# Changing an antibody Fv against a Roseivirga helix-turn-helix protein

The target was a helix-turn-helix domain-containing protein from Roseivirga, possibly just one domain of it: MSKHNSNLNLQIIPEEQFNSRIDKIEGTLSELLEFVKHINKASVIPNMLTSDQVMEALNIKRWKFDQLIADGELEYIRKGRKIYVPEASIKQYFGIK

The starting Fv, numbered sequentially along each chain (H: marks heavy, L: light, and unprefixed residues are the target's): VH: QVQLVQSGAEVKKPGSSVKVSCKASGGSLLSVFISWVRQAPGQGLEWMGWILVVTGTTNYAQKFQGRVIITADESSNTAYMELNSLKSEDTAVYYCAKNAQPIYTRGRKDYIRAFDIWGQGTMVTVSS VL: DIVLTQTPLSLPVSLGDQASISCRSSQSLLDSEGITWLHWYLQKPGQSPKLLIYKVSNRFSGVPDRFSGSGSGTDFTLKISRVEAEDLGVYFCSQVDETGAVTFGAGTKLELK

Predicted complex (target, then binder):
């Protein structure tokens, strides 16, 4: 479930409350993407995240991740049985730059 | 436009296993959830589990955990459900079904997460 | 596990009648994003189930407007304004929880008096 504070979001979420949750996700995503950029050359290969990295960065469980893939909300590349999601696709989904 | 065609009826003895296939045509199974749902004679519907082929993720109903194995073969566009250690109460029609894709209405994406296409069903009879 | 209780289990009607079918869940179906994944299916005799209503009140493609769904929280209703012969069969509600697990109600058989 959520791994942080005791706050629970079990209800229909007003736009303002939804935006607040998005802001938290954006902060976490920024931190993760900074680490990923550390291991990639910025000029040639786009930053890619594994499914586990996406789930951790967005604080979502497997069901939600699978839904995002199945619904076409996230672009992906497959290598064997592994899924990689471009950083740009995550930013586009959340409307970030 | 997607169609799901299942393998034929089977008669099994208690303690054995059955593997039912579900072949898709008119569309790829790669990015869709495929669920297996059964219906005992004169009874209601019972969800057994699903697979998302592209990620290989499965989710099984607690009742069937340990007895059901759901797989897919991407190259043949076919999903499978295997049920082990069969008992007489496993006598049922077994359906495969896929989740509906989102629809676009007035420029807005509407997510459904319900079963829009079902296979024809496969009768599995377990008797001694 | 979420349990869906349908009432009645059998609903005898005459053609042209209004029919009302209830689905009650053991806990609220409102998810953490404010959405209720409660669906209705019709299974006609000898056929696979077909989707009628998704997310409480949305008619699926090709479903006549005499079908309507309503409700919230734990109480949901499917209504048929004028029953036609093609509407006979068993109606199931279903829900999808936040793990992706699915449960069905026991069904309501709509049949002629």

All structures and outcomes here were computed, not measured, with each change judged from a prediction of the interface.

Variant 1. L:D31E left predicted affinity about the same. Neither the aspartate nor the longer glutamate at this CDR-L1 position made steady contact with the target, so the starting design remained the reference.

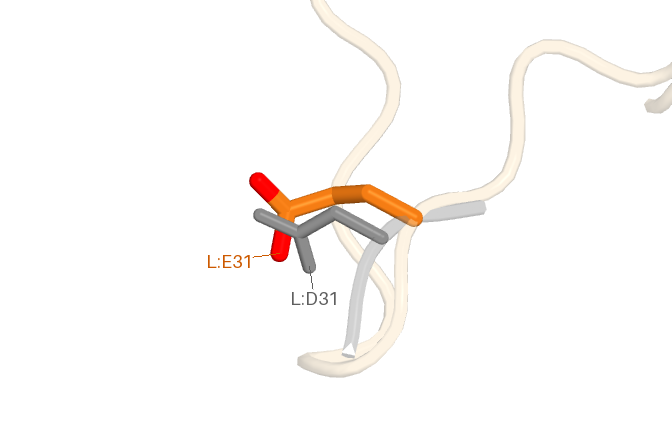
L:D31E, with the old side chain gray and the new one orange; target residues, blue in close-ups, are too distant to be drawn here. The close-ups each come from a single predicted structure, whose polar contacts are dashed; the description keeps to bonds found in a majority of the models.

Variant 2. H:N99D + H:Y111W lowered predicted affinity and gave no reliable pose. In CDR-H3, H:Asn99 had lacked steady contacts, while H:Tyr111 had rested on Asp71 and Glu73 and hydrogen-bonded to the latter. Tryptophan lacks tyrosine's hydroxyl, and aspartate adds negative charge to a loop facing acidic residues. Either could have been responsible.

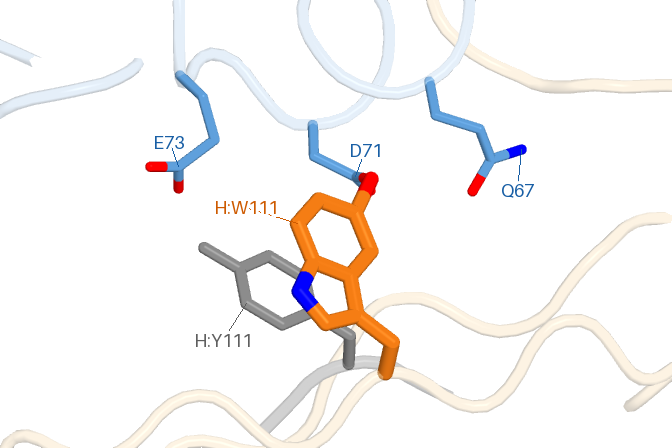
H:Y111W with target Gln67, Asp71 and Glu73.

Variant 3. H:S31K was predicted to bind more tightly and became the reference. The CDR-H1 serine had hydrogen-bonded to Tyr76, whereas lysine lay against both Ala70 and Tyr76. Its long hydrocarbon stem probably covered this patch better, outweighing the lost bond and H:Lys109's lost packing on Glu73.

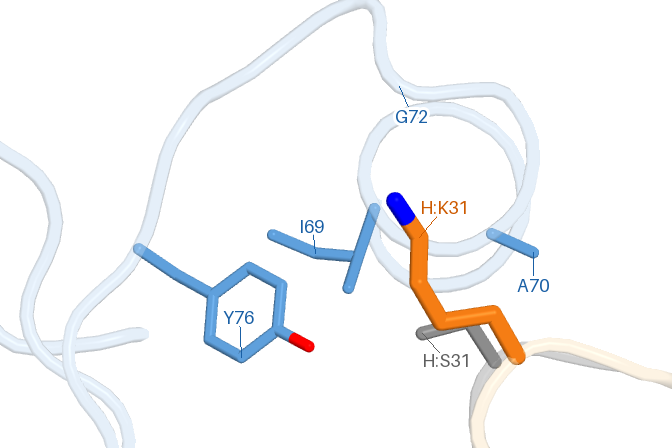
H:S31K with target Ile69, Ala70, Gly72 and Tyr76.

Variant 4. With H:L52A, predicted affinity was far lower, and the model found no convincing pose. This CDR-H2 leucine had packed against Asp66 and Ala70, one helical turn apart. Alanine's lone methyl group probably left a gap over the target helix.

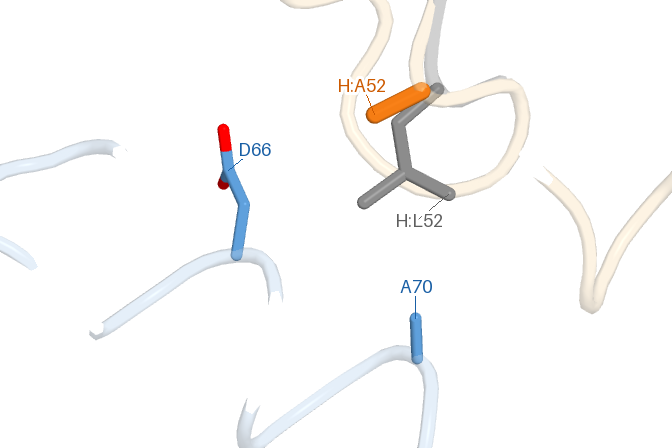
H:L52A laid onto the reference pose, with target Asp66 and Ala70.

Variant 5. H:R113Y made little difference to predicted affinity and was not kept. The CDR-H3 arginine had packed on and hydrogen-bonded to Gln67, but sat near the like-charged Lys64. Tyrosine removed that charge and both packed and bonded with Gln67 and Asp71, while H:Thr55 reached Ile69. The contacts looked more favorable than the outcome was.

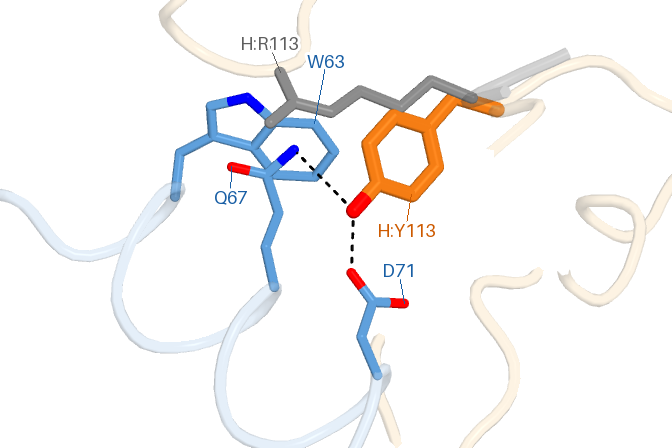
H:R113Y with target Trp63, Gln67 and Asp71.

Variant 6. H:F33Y + H:R113G was predicted to bind far more weakly, with no dependable pose. H:Phe33 in CDR-H1 had nestled against Trp63, Asp66, Gln67 and Ala70, where an added hydroxyl may not have fitted. Glycine, meanwhile, removed the side chain that had held Gln67. The two effects could not be separated.

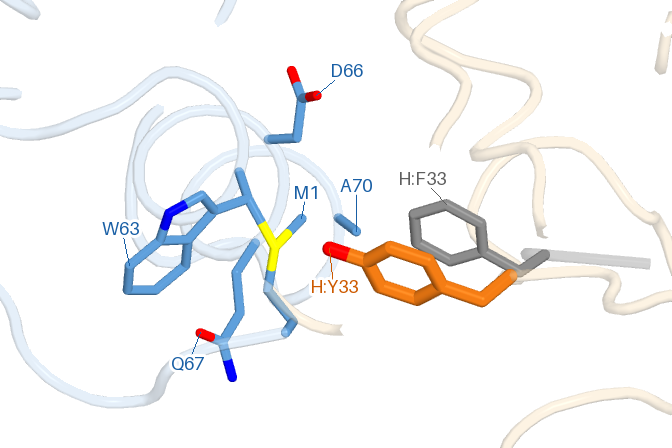
H:F33Y with target Trp63, Asp66, Gln67 and Ala70.

Variant 7. L:T99N left predicted affinity essentially unchanged and was set aside. The CDR-L3 threonine had only grazed Trp63, and asparagine grazed both Lys61 and Trp63. The pose shifted and H:Thr55 came against Ile69, without evident benefit.

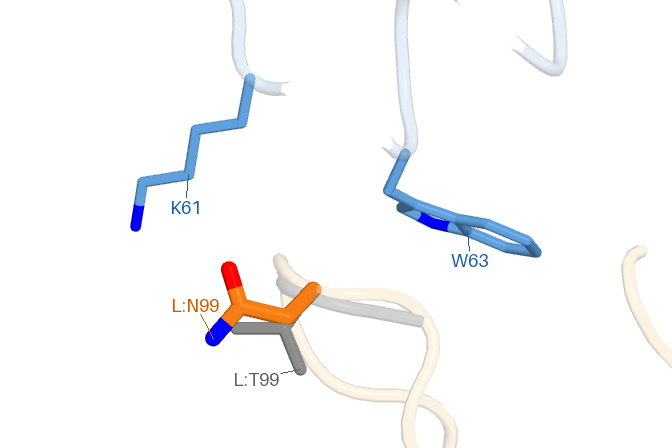
L:T99N with target Lys61 and Trp63, the old binder laid onto the new pose.

Variant 8. After H:T57R, predicted affinity stayed level, as did the reference. The CDR-H2 threonine had packed on Arg62 and Asp66 and hydrogen-bonded to Asp66. Arginine formed a salt bridge with Asp66, but pressed its positive charge close to Arg62, and H:Thr55 lost its hold on Asp66. Gains and losses plausibly cancelled.

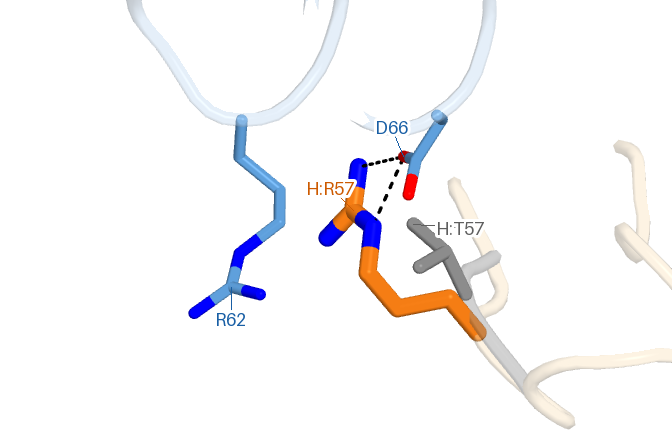
H:T57R with target Arg62 and Asp66.

Variant 9. H:K31N + H:K109R gave a lower predicted affinity. Asparagine at H:31 exchanged packing on Ala70 and Tyr76 for a hydrogen bond to Tyr76, much like the original serine. In CDR-H3, H:Lys109 had made a salt bridge with Glu73 and a hydrogen bond to Asp71's backbone, while arginine merely brushed Asp71, Gly72 and Glu73. Either loss might explain the decline.

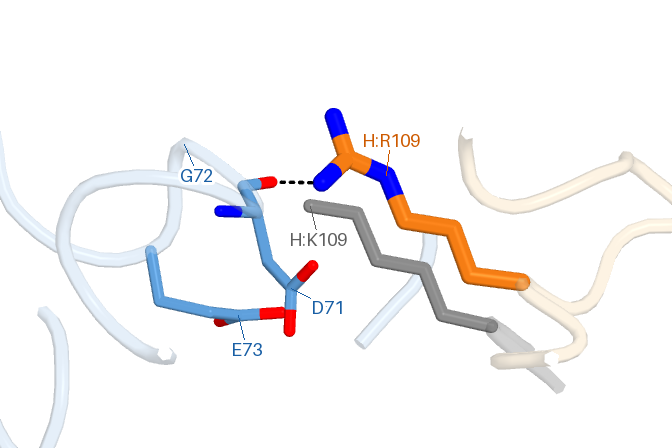
H:K109R with target Asp71, Gly72 and Glu73.

Variant 10. H:P102L raised predicted affinity and was carried forward. Both residues at this CDR-H3 position packed on Asp71, and H:Lys109 lost its bond to that residue's backbone, so the contacts did not explain the gain. Leucine may have fitted better or let the loop relax from proline's constraint.

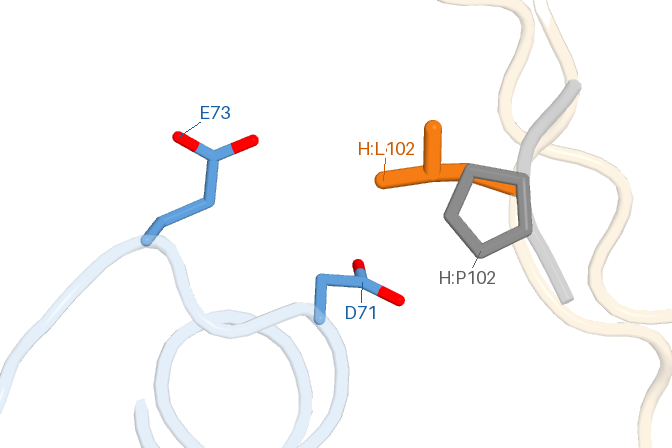
H:P102L with target Asp71 and Glu73.

Variant 11. H:L30S + H:R113Y was predicted to bind more tightly, and both changes entered the reference. H:30 in CDR-H1 stayed peripheral, with serine just skimming Arg78. H:Tyr113 removed the positive charge near Lys64, packed on Trp63, Gln67 and Asp71, and hydrogen-bonded to Asp71, which H:Tyr111 no longer packed against. H:Leu102 gained packing on Glu73 and a bond from its own backbone to Asp71, and H:Thr55 met Ile69. Since H:R113Y alone had been neutral in an earlier background, neither change could take sole credit.

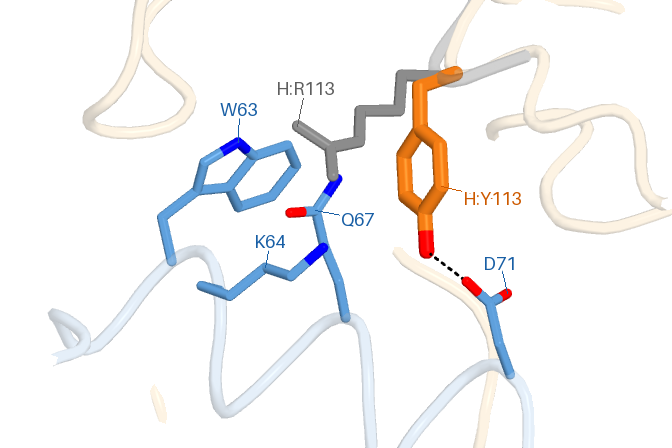
H:R113Y with target Trp63, Lys64, Gln67 and Asp71.

Variant 12. With H:K31F + H:L52Y, predicted affinity fell sharply and no trustworthy pose emerged. H:Lys31 and H:Leu52 had both rested on Ala70, with the leucine also covering Asp66. Rigid aromatic rings may have crowded this stretch of helix, though either change alone might have been enough.

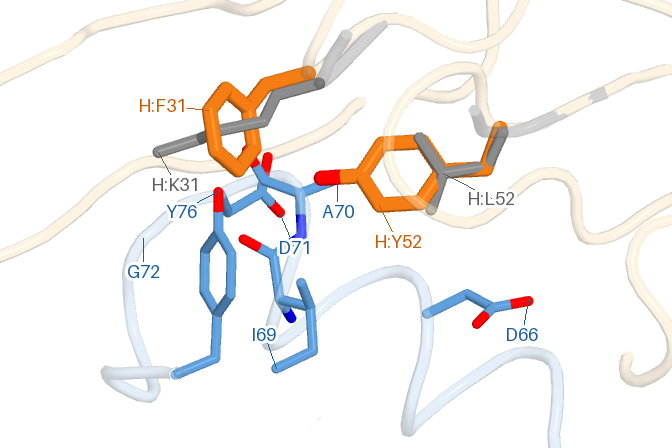
H:K31F + H:L52Y laid onto the reference pose, with target residues including Asp66, Ala70 and Tyr76.

Variant 13. H:V53P + L:T99N had higher predicted affinity and became the reference. In CDR-H2, valine's faint touch on Arg78 disappeared with proline, while L:Asn99 again only brushed Lys61 and Trp63. These contacts offered no explanation. Proline might have steadied the loop, but it was never tried alone, and L:T99N had earlier been neutral.

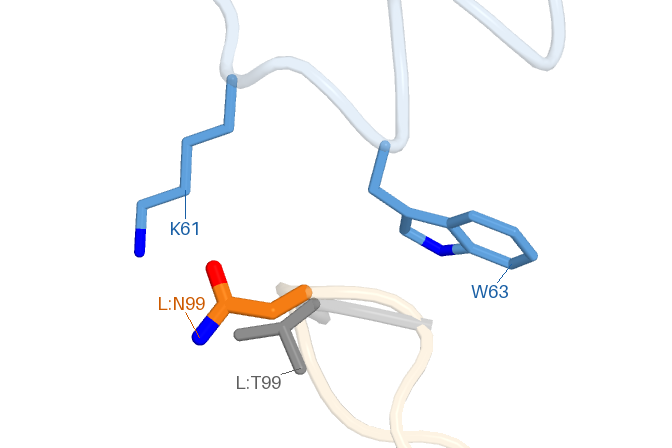
L:T99N with target Lys61 and Trp63.

Variant 14. H:T57S was predicted to bind more weakly. Serine kept the hydrogen bond to Asp66 and the contact with Arg62, but no longer packed on Asp66. Elsewhere, H:Leu102 lost Glu73 and H:Lys31 regained Tyr76. Threonine's methyl group probably supplied useful packing, a loss that arginine's salt bridge may have offset in variant 8.

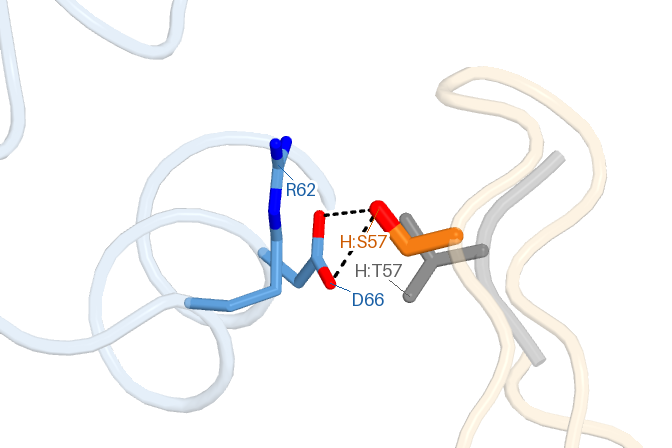
H:T57S with target Arg62 and Asp66.

Variant 15. H:K31N + H:L102P made predicted affinity much lower. Asparagine again traded Ala70 packing for a bond to Tyr76. Proline, which has no backbone NH to donate, lost leucine's hydrogen bond to Asp71 and most of its packing. H:Lys109 and H:Tyr111 recovered contacts with Asp71, apparently too little to make up for undoing earlier gains.

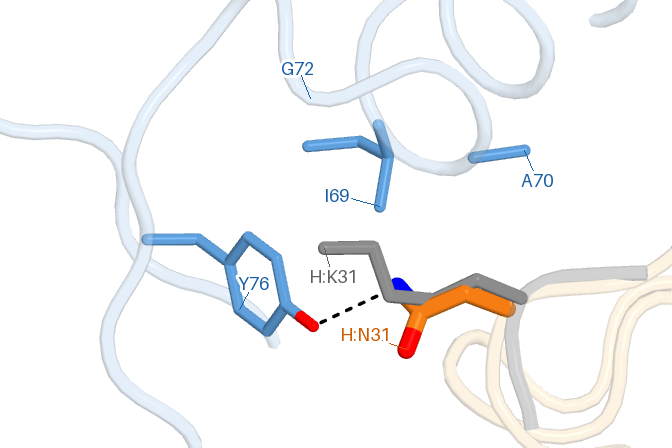
H:K31N with target Ile69, Ala70, Gly72 and Tyr76.

Variant 16. H:L102P + H:K109R was predicted to bind much more weakly. Arginine kept the Glu73 salt bridge and bonded to Asp71's backbone, but proline again scarcely reached Asp71. Although H:Lys31 and H:Tyr111 picked up Tyr76 and Asp71 respectively, packing was lost between H:Phe33 and Ala70, H:Tyr111 and Glu73, and H:Tyr113 and Asp71. Variants 10 and 15 made proline the likelier cause, without clearing arginine.

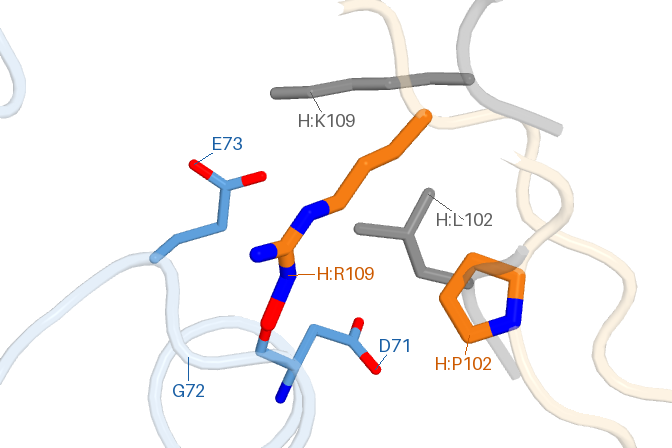
H:L102P + H:K109R with target Asp71, Gly72 and Glu73, the old binder laid onto the new pose.

Variant 17. H:S30L + H:N99M barely moved predicted affinity and was not adopted. Leucine, like serine, only skimmed Arg78. Methionine turned a slight touch on Trp63 into real packing, but H:Val54 lost its packing on Arg78, so the effects may have balanced.

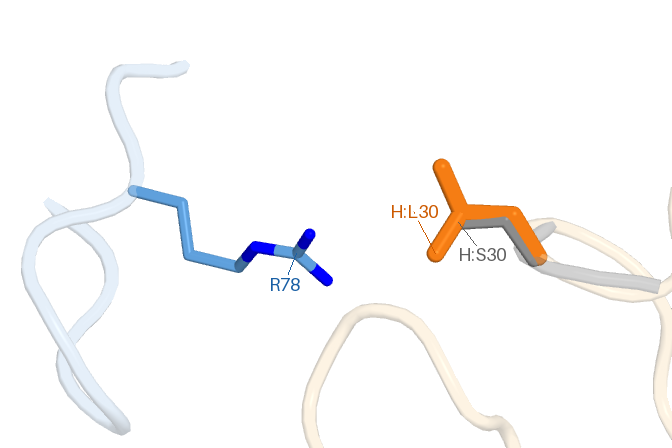
H:S30L with target Arg78, the old binder laid onto the new pose.

Variant 18. For H:V54S + H:Y113I, predicted affinity was far lower and the pose was uncertain. H:Val54 in CDR-H2 had packed on Tyr76 and Arg78, which a small polar serine would cover poorly. Isoleucine could neither reproduce H:Tyr113's bond to Asp71 nor offer a flat ring to Trp63 and Gln67. Either could have undermined the interface.

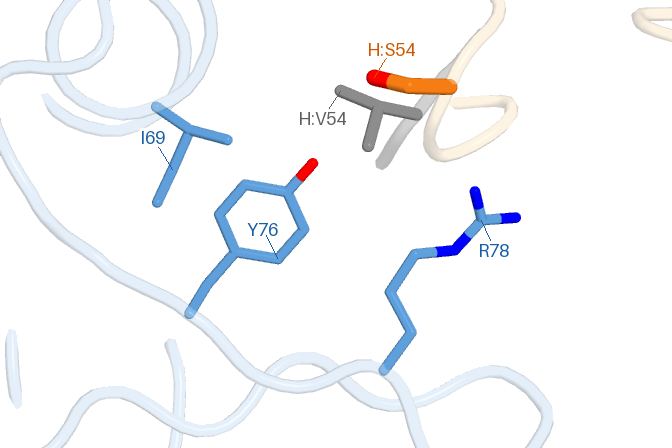
H:V54S laid onto the reference pose, with target Ile69, Tyr76 and Arg78.

The best design was variant 13, carrying H:L30S + H:S31K + H:V53P + H:P102L + H:R113Y + L:T99N. It had a confidently modelled interface and was predicted to bind far more tightly than the starting Fv.

Its sequence was: VH: QVQLVQSGAEVKKPGSSVKVSCKASGGSLSKVFISWVRQAPGQGLEWMGWILPVTGTTNYAQKFQGRVIITADESSNTAYMELNSLKSEDTAVYYCAKNAQLIYTRGRKDYIYAFDIWGQGTMVTVSS VL: DIVLTQTPLSLPVSLGDQASISCRSSQSLLDSEGITWLHWYLQKPGQSPKLLIYKVSNRFSGVPDRFSGSGSGTDFTLKISRVEAEDLGVYFCSQVDENGAVTFGAGTKLELK

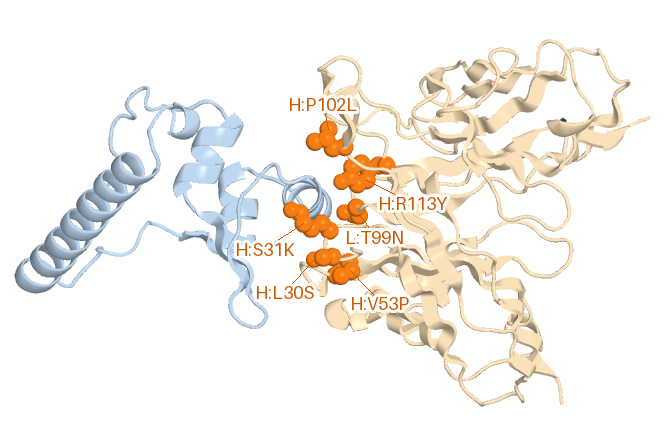
The final complex, with the target pale blue, the binder pale orange and side chains that differ from the start as orange spheres.

The predictions favored a binder that covered the target helix from Arg62 to Asp71, mostly with its heavy chain. That meant an aromatic H:Phe33 at the center, a medium-sized hydrophobic H:Leu52 over Asp66 and Ala70, and H:Thr57 providing both a hydroxyl and packing at Asp66. Beside them, the long H:Lys31 lay on Ala70 and the nonpolar H:Val54 on Tyr76 and Arg78.

At the acidic Asp71 and Glu73, the predictions favored H:Leu102 with its free backbone NH, a positive H:Lys109, and tyrosines at H:111 and H:113 that could both pack and hydrogen-bond, although the support for H:109, H:111 and H:113 came from paired changes. H:Trp50 and L:Val96 on Trp63, H:Thr55 on Asp66 and Ile69, and the salt bridges from H:Glu74 to Arg78 and L:Glu33 to Lys64 completed the interface but were never varied.

The clearest things to avoid, by these predictions, were shrinking H:52 or H:57, proline at H:102 and serine at H:31. Paired changes also cautioned against asparagine at H:31, bulky rings around Ala70, tyrosine at H:33, serine at H:54, and glycine or isoleucine at H:113. An extra hydrogen bond or salt bridge did not reliably raise predicted affinity when it came at the cost of packing.